Q: The target is a rhodanese domain protein from an unclassified Hydrogenobaculum: MSLPSEENICFDKVPSVSAEEAKTLLEKNKDYVLLDVRTKMEYDKWRIEGAKLYSLDTLMKTYKELDKSKKYLIICLSGGRSACATYALRQLGFEAFNIRGGMLEWPYETIGSFDDL

The starting design is a 68-residue minibinder: NEEDEGSEEGRRRRQRIALIIIRIMLILREIEDILEELNEGGDEEIEEMIRRVDRIWNILNRRFMSLV

Predicted complex (target, then binder):
Amino acid sequence: MSLPSEENICFDKVPSVSAEEAKTLLEKNKDYVLLDVRTKMEYDKWRIEGAKLYSLDTLMKTYKELDKSKKYLIICLSGGRSACATYALRQLGFEAFNIRGGMLEWPYETIGSFDDL
Amino acid sequence: NEEDEGSEEGRRRRQRIALIIIRIMLILREIEDILEELNEGGDEEIEEMIRRVDRIWNILNRRFMSLV
Repeated sequence: MSLPSEENICFDKVPSVSAEEAKTLLEKNKDYVLLDVRTKMEYDKWRIEGAKLYSLDTLMKTYKELDKSKKYLIICLSGGRSACATYALRQLGFEAFNIRGGMLEWPYETIGSFDDL
Repeated sequence: NEEDEGSEEGRRRRQRIALIIIRIMLILREIEDILEELNEGGDEEIEEMIRRVDRIWNILNRRFMSLV
């Protein structure tokens, strides 16, 4: 079986979940961890409670802090940065999923708001 | 409509390039880890190699962040 033919080189094809799926997983299963890969400024002003900040620009150094037994749900502002983060984490052996639509399409409670950016 | 396709093609090209850069950056991190293991006694030549690898990593990271 050729594994190279199954590699996802297109960001649009990274494993992903909806905001609803993500919220359900986080509520029902403590093995899921929410990672926010936006900048510290974005995170400080507007975030989902409980999300851990792992900014994309340093993620390929800070990933060593992450626990490979956990499952990661990755969010950014609109889904682009988090797709890249999801790809990188999966190359490193982590179970990771992109949250489609990012913070902009997140319909649940947050600390702060888009207007605070 | 061809301008829309060109814009979409431009986005896909930037994403493919970003993907390649990610792979290279991860390889550089592995090289840096190996060099750090070799440098138990603070060998200056090895330390200079580590600095050069880190400089390349930072250049690539800036390029990567400009694409995403």

What does the site look like?

A: The binder's two helices cover a largely nonpolar target patch that includes Leu56, Met60, Cys84, Tyr87 and Ala88, bordered by Asp57, Lys61 and Lys64. All structures and binding effects here are model predictions, and experiments might show something different.

Q: Binder Trp57 rests against target Met60 and Lys61, and binder Met65 against target Leu56 and Asp57. What do W57F and M65E do?

A: The design scores far below the start, which remains the reference, meaning the best design so far. No reliable binding pose emerges. A smaller ring or a carboxylate near target Asp57 could each be responsible.

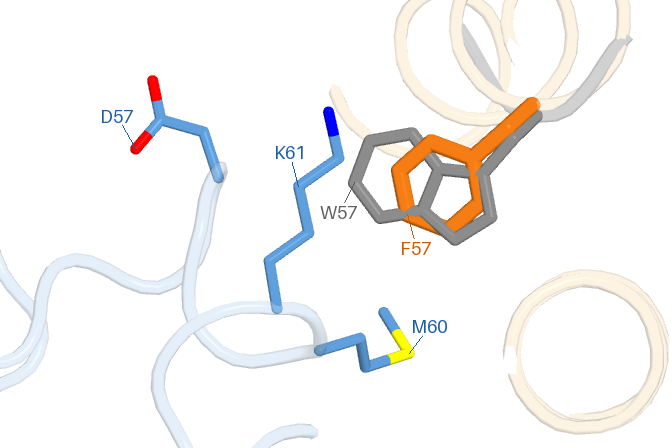
W57F laid onto the earlier pose, with the old side chain gray, the new one orange, and target Asp57, Met60 and Lys61 blue. Only one of the repeated predictions is pictured each time, with dashes for its possible hydrogen bonds; a bond that most other predictions lack is treated as absent in the text.

Q: What about M25L and R29N? The methionine touches target Met60, while the arginine lies against target Lys61, close to Lys64.

A: This pair scores above the start and becomes the reference. Binder Leu25 only grazes target Met60, but binder Asn29 hydrogen-bonds to that residue's backbone and to target Lys61, which also gains a salt bridge from binder Glu32. Removing a positive charge beside two lysines plausibly helps.

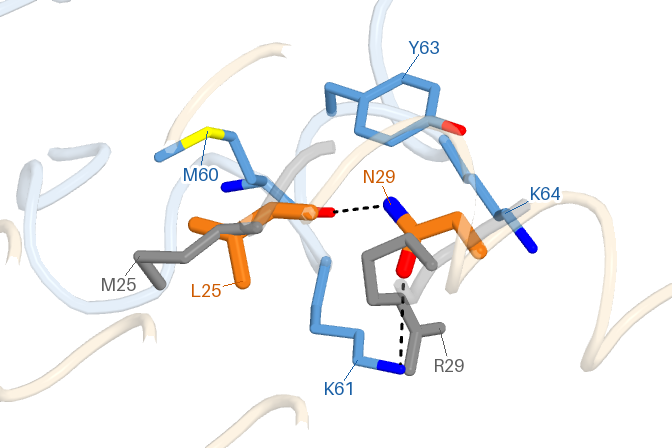
R29N and M25L beside target Met60, Lys61, Tyr63 and Lys64.

Q: And A18L with W57M? The alanine has no steady contact, and the tryptophan covers target Met60 and Lys61.

A: The result is far below the reference, and the binder cannot be placed with confidence. Losing the broad indole ring again looks costly, though added bulk at binder position 18 may contribute.

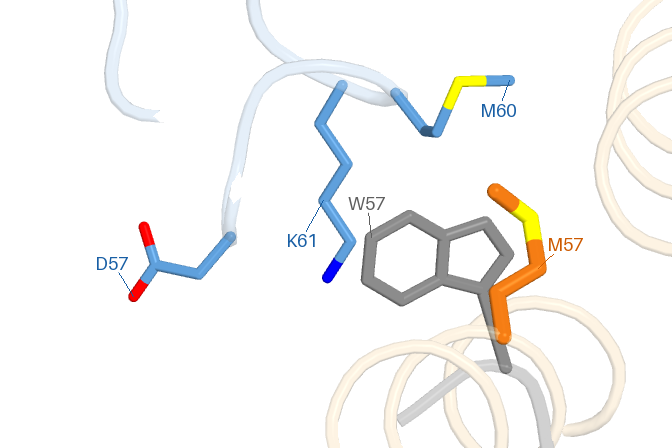
W57M with target Asp57, Met60 and Lys61.

Q: Binder Glu32 and Asp33 form salt bridges with target Lys61 and Lys64 respectively, while binder Arg14 has no steady partner. How do R14K, E32D and D33N fare?

A: They score below the reference. Binder Lys14 stays unengaged, the shorter Asp32 hardly reaches its lysine, and Asn33 offers only a hydrogen bond. Giving up both charge pairs is the likely cost.

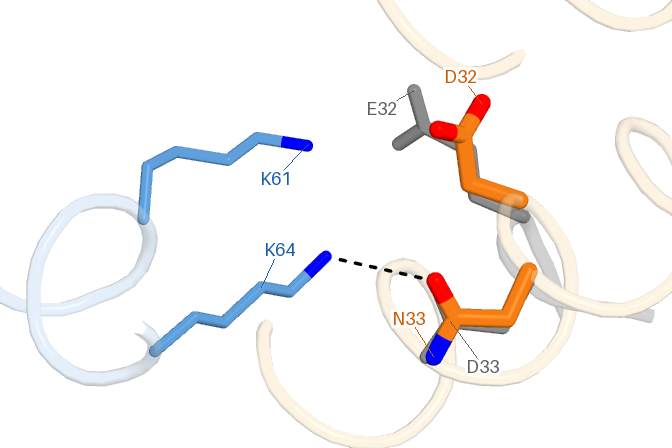
D33N and E32D near target Lys61 and Lys64.

Q: What happens with L19Y and F64Y? The leucine contacts target Cys10, Phe11 and Tyr87, and the phenylalanine contacts target Leu56, Met60 and Cys84.

A: That design scores far below the reference. Binder Tyr19 keeps the same partners, but Tyr64 retains only target Leu56. A hydroxyl may be poorly accommodated in either nonpolar setting.

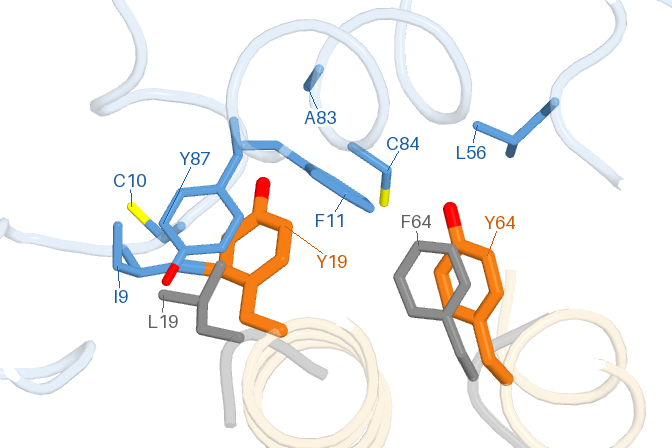
L19Y and F64Y among target Cys10, Phe11, Leu56, Cys84 and Tyr87.

Q: Next come S7A, Q15N and L25T. The loop serine has no steady contact, the glutamine touches target Phe11, and the leucine brushes target Met60.

A: Together they score far below the reference. The mutated positions keep much the same contacts, which explain little. Elsewhere, binder Asn29 loses its bond to target Lys61 and binder Phe64 leaves target Met60. Asparagine and threonine favor helices less, so the first helix may suffer.

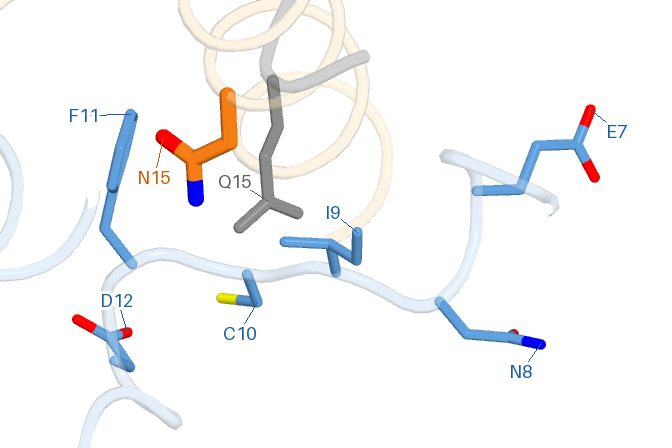
Q15N near target Cys10, Phe11 and Asp12.

Q: How about R14H, I22V and N61F? The arginine is unengaged, the isoleucine meets target Met60, Tyr87 and Ala88, and the asparagine hydrogen-bonds to the backbone of target Asp57.

A: This design scores above the reference and replaces it. Binder Phe61 lies against target Leu56 and Asp57, binder Val22 keeps target Tyr87 and Ala88, and the histidine stays free. The pose shifts, bringing binder Arg12, Gln15 and Arg16 to target Cys10, the Phe11 backbone and Asn8 respectively. New aromatic packing and reseating may both help, but no single mutation is isolated.

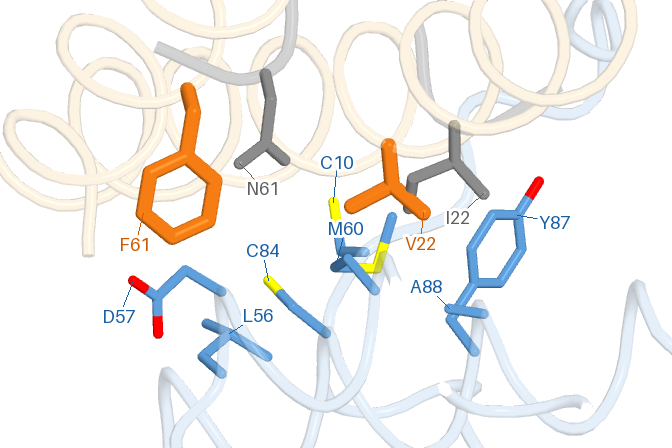
I22V and N61F with target Leu56, Asp57, Met60, Tyr87 and Ala88.

Q: Binder Leu19 now nestles among target Ile9, Cys10, Phe11, Cys84 and Tyr87. What of L19I, F61I and V68F, where the phenylalanine covers target Leu56 and Asp57 and the valine skims target Phe11, Arg81 and Cys84?

A: They score below the reference. Binder Phe68 makes fuller contact, but Ile19 keeps only target Phe11 and Tyr87, and binder Ile61 only target Asp57. The recently gained contacts of binder positions 12, 15 and 16 also go. Isoleucine's early branch may fit these spots poorly.

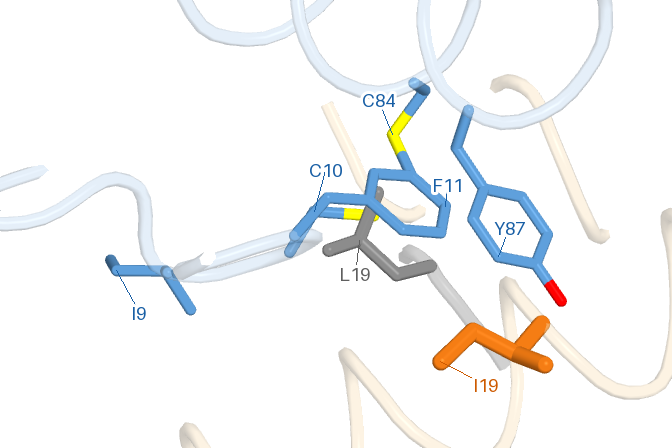
L19I among target Ile9, Cys10, Phe11, Cys84 and Tyr87.

Q: Consider R12F, L26W and M65Y. The arginine touches target Cys10 and pairs with Asp12; the leucine meets target Met60, Ala88, Gln91 and Leu92; the methionine touches target Arg81.

A: The combination scores far below the reference. Binder Tyr65 adds a hydrogen bond to target Arg81, but the Asp12 salt bridge disappears, and binder Trp26 trades target Met60 for Tyr63. Tryptophan may be too large for the leucine's niche.

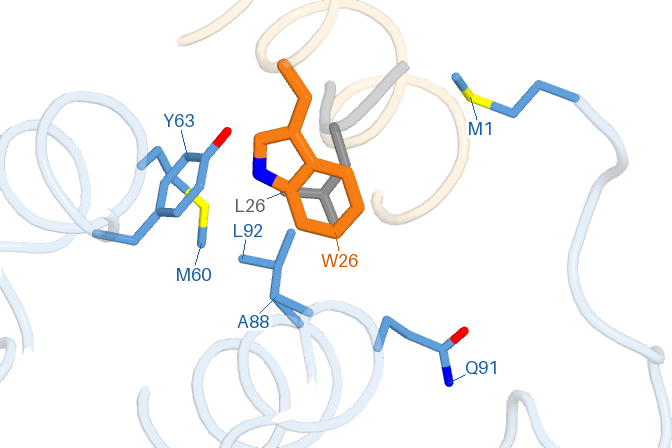
L26W beside target Met60, Tyr63, Ala88, Gln91 and Leu92.

Q: And R12Y, L19F and V22I? These change the arginine paired with target Asp12, the leucine beside target Phe11, and the valine on target Tyr87 and Ala88.

A: The design scores about level with the reference, which stays. Binder Phe19 additionally reaches target Val14, and binder Ile22 adds target Met60 and Cys84. The tyrosine keeps target Cys10 without the salt bridge. Extra packing may offset that loss.

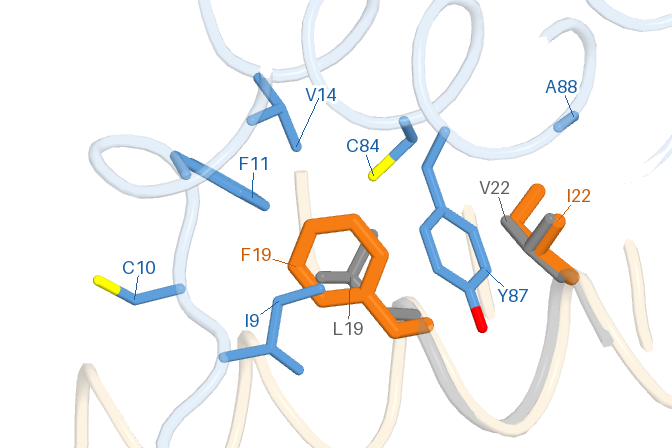
L19F and V22I with target Phe11, Val14, Cys84, Tyr87 and Ala88.

Q: What if V22I comes with D33E? The valine sits on target Tyr87 and Ala88, and the aspartate pairs with target Lys64.

A: That scores far below the reference. Binder Glu33 keeps the salt bridge, while Ile22 gains target Met60 and Cys84 but loses Tyr87. Binder Gln15, Arg16 and Ala18 also shed contacts. The helix may sit less well, though isoleucine is tolerated in the previous design, so context or the longer acid probably matters.

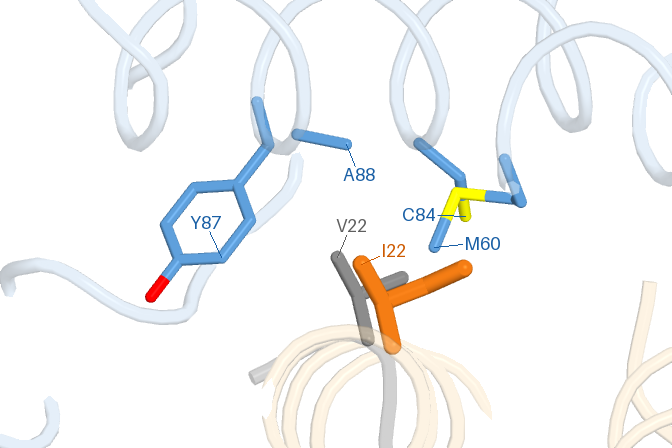
V22I near target Met60, Cys84, Tyr87 and Ala88.

Q: Binder Ile27 and Arg63 have no steady target contact, while Phe64 touches target Leu56 and Cys84. How do I27F, R63I and F64L compare?

A: They score above the reference, and all three carry forward. Binder Phe27 and Ile63 remain off the interface, and Leu64 contacts the old partners only lightly. Binder Val22 gains target Cys84, and binder Met65 regains target Leu56. The smaller side chain may let its neighbors settle, but the contacts don't clearly explain the gain.

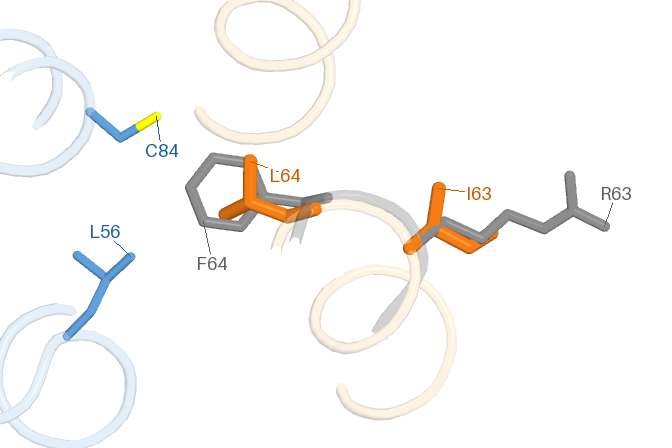
F64L and R63I with target Leu56 and Cys84.

Q: What about V22L and R23Q? Both old residues touch target Tyr87, and the valine also meets target Cys84 and Ala88.

A: This pair scores far below the reference. Binder Leu22 adds target Phe11 and Met60, while binder Gln23 moves to target Met1. Binder Arg12 loses its salt bridge, and binder Leu19 loses target Cys84. The larger leucine may gain contacts at its neighbors' expense, though losing the arginine could matter too.

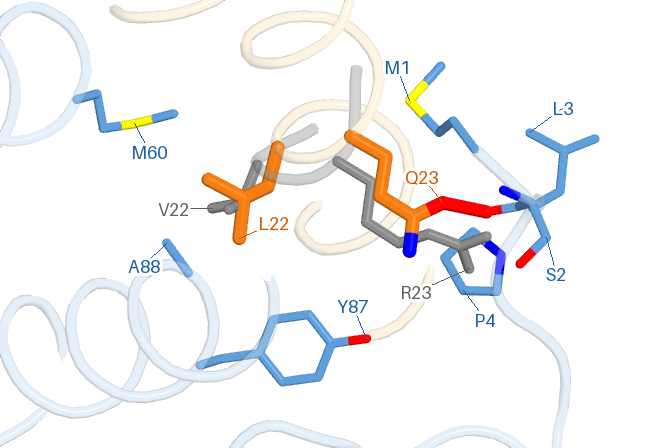
V22L and R23Q beside target Met1, Met60, Tyr87 and Ala88.

Q: Binder Trp57 spans target Asp57, Met60 and Lys61, and binder Val68 touches target Phe11 and Gly80. What follows from W57Y and V68W?

A: The design scores far below the reference, with no dependable pose. Tyrosine may be an inadequate substitute for the indole, or the bulky terminal residue may interfere.

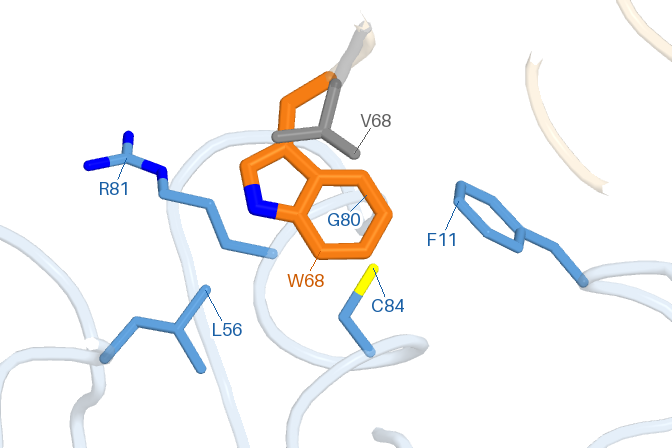
V68W laid onto the earlier pose, near target Phe11, Leu56, Gly80, Arg81 and Cys84.

Q: And R12V, L19V and L26A? The arginine engages target Cys10 and Asp12, the first leucine the patch around target Phe11, and the second target Met60, Ala88, Gln91 and Leu92.

A: These score far below the reference. Binder Val12 has no steady partner, and Val19 gains target Pro4 but loses Cys10 and Cys84. Binder Ala26 merely brushes target Leu92. The short side chains probably leave the interface underfilled.

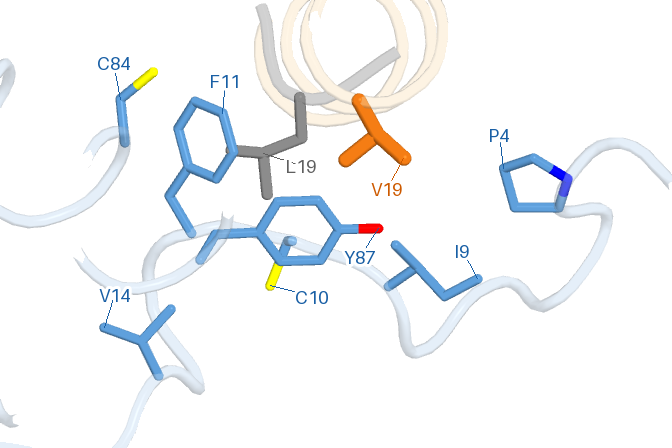
L19V among target Pro4, Ile9, Cys10, Phe11, Cys84 and Tyr87.

Q: How does R12F fare with Q15Y? The arginine has those same partners, and the glutamine lies against target Phe11 and hydrogen-bonds to its backbone.

A: It scores below the reference. Binder Phe12 makes no lasting contact, and Tyr15 touches target Phe11 without the hydrogen bond. The rings apparently fail to compensate for the lost polar interactions.

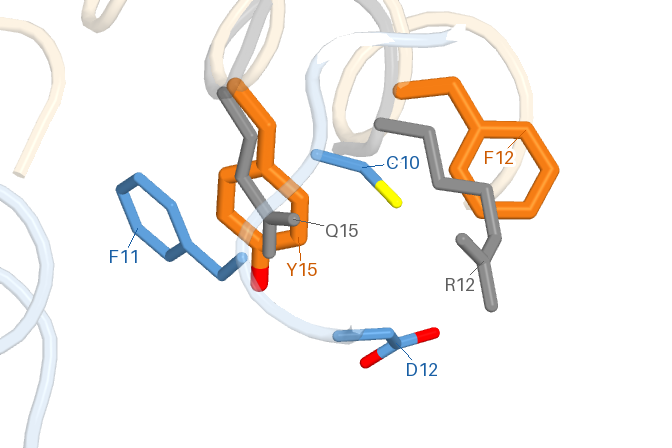
Q15Y and R12F near target Cys10, Phe11 and Asp12.

Q: What about R12Y with L25W, changing that arginine by target Cys10 and Asp12 and the leucine on target Met60?

A: The outcome is below the reference. Binder Tyr12 keeps only target Cys10, while binder Trp25 adds target Leu56. Binder Asn29 switches its hydrogen bond from target Met60 to Tyr63, and binder Trp57 and Met65 lose contacts. Crowding, the missing salt bridge or both could explain it.

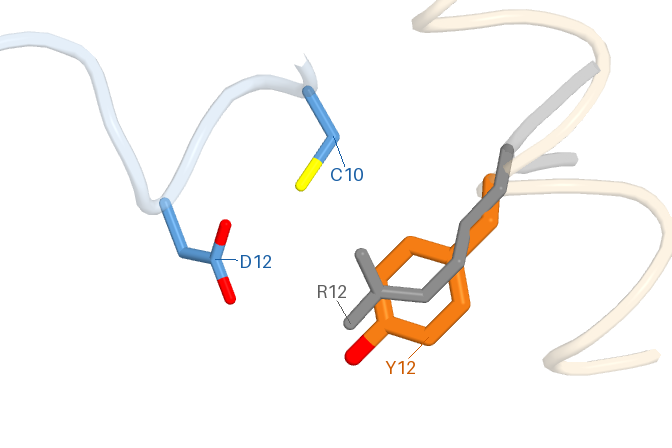
R12Y beside target Cys10 and Asp12.

Q: And R16K, D33E and L64R? The arginine touches target Cys10, the aspartate pairs with target Lys64, and the leucine grazes target Leu56 and Cys84.

A: This design scores far below the reference and yields no trustworthy pose. A charge facing the nonpolar patch is a plausible cause, although the other mutations may contribute.

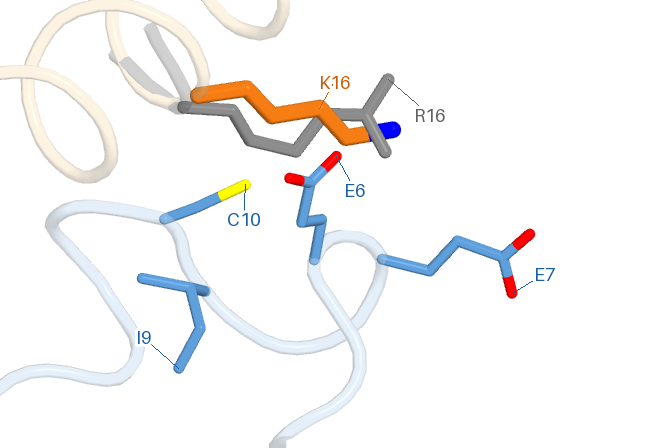
R16K laid onto the earlier pose, near target Glu6, Glu7, Ile9 and Cys10.

Q: Which design is best overall?

A: The one carrying M25L, R29N, R14H, I22V, N61F, I27F, R63I and F64L. It scores far above the start, and its interface is predicted with confidence.

Its sequence is: NEEDEGSEEGRRRHQRIALIIVRILLFLNEIEDILEELNEGGDEEIEEMIRRVDRIWNILFRILMSLV

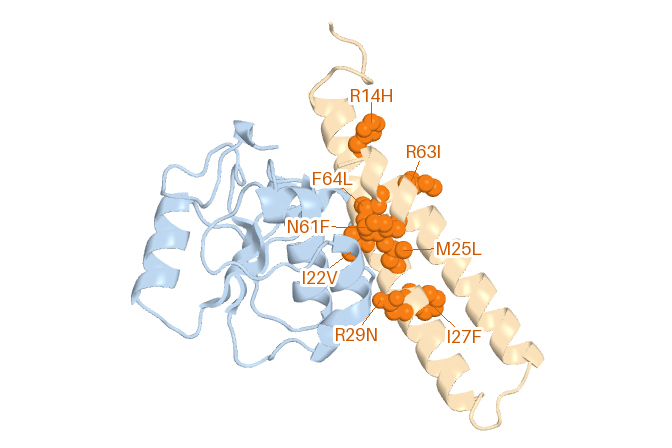
The final complex, with the target pale blue, the binder pale orange, and side chains that differ from the start as orange spheres.

Q: What does this target want from a binder?

A: The predictions favor a closely fitted nonpolar center. On the binder's first helix, Leu19, Val22, Leu25 and Leu26 cover the target from Phe11 and Tyr87 across to Met60 and Leu92. Binder Phe19 and Ile22 are also tolerated in one combination. On the second helix, binder Trp57, Phe61 and Met65 cover the region around target Leu56, Asp57 and Met60.

Around that center, they favor complementary polar groups: binder Glu32 and Asp54 for target Lys61, binder Asp33 for target Lys64, and binder Gln15 and Asn29 for the target backbone. Binder Arg12 suits target Asp12, though one design holds level without it.

They argue against replacing binder Trp57, putting tyrosine or arginine at position 64, using isoleucine or valine at 19, or greatly changing the size of residue 26. Every design combines mutations, so each of these preferences remains an inference.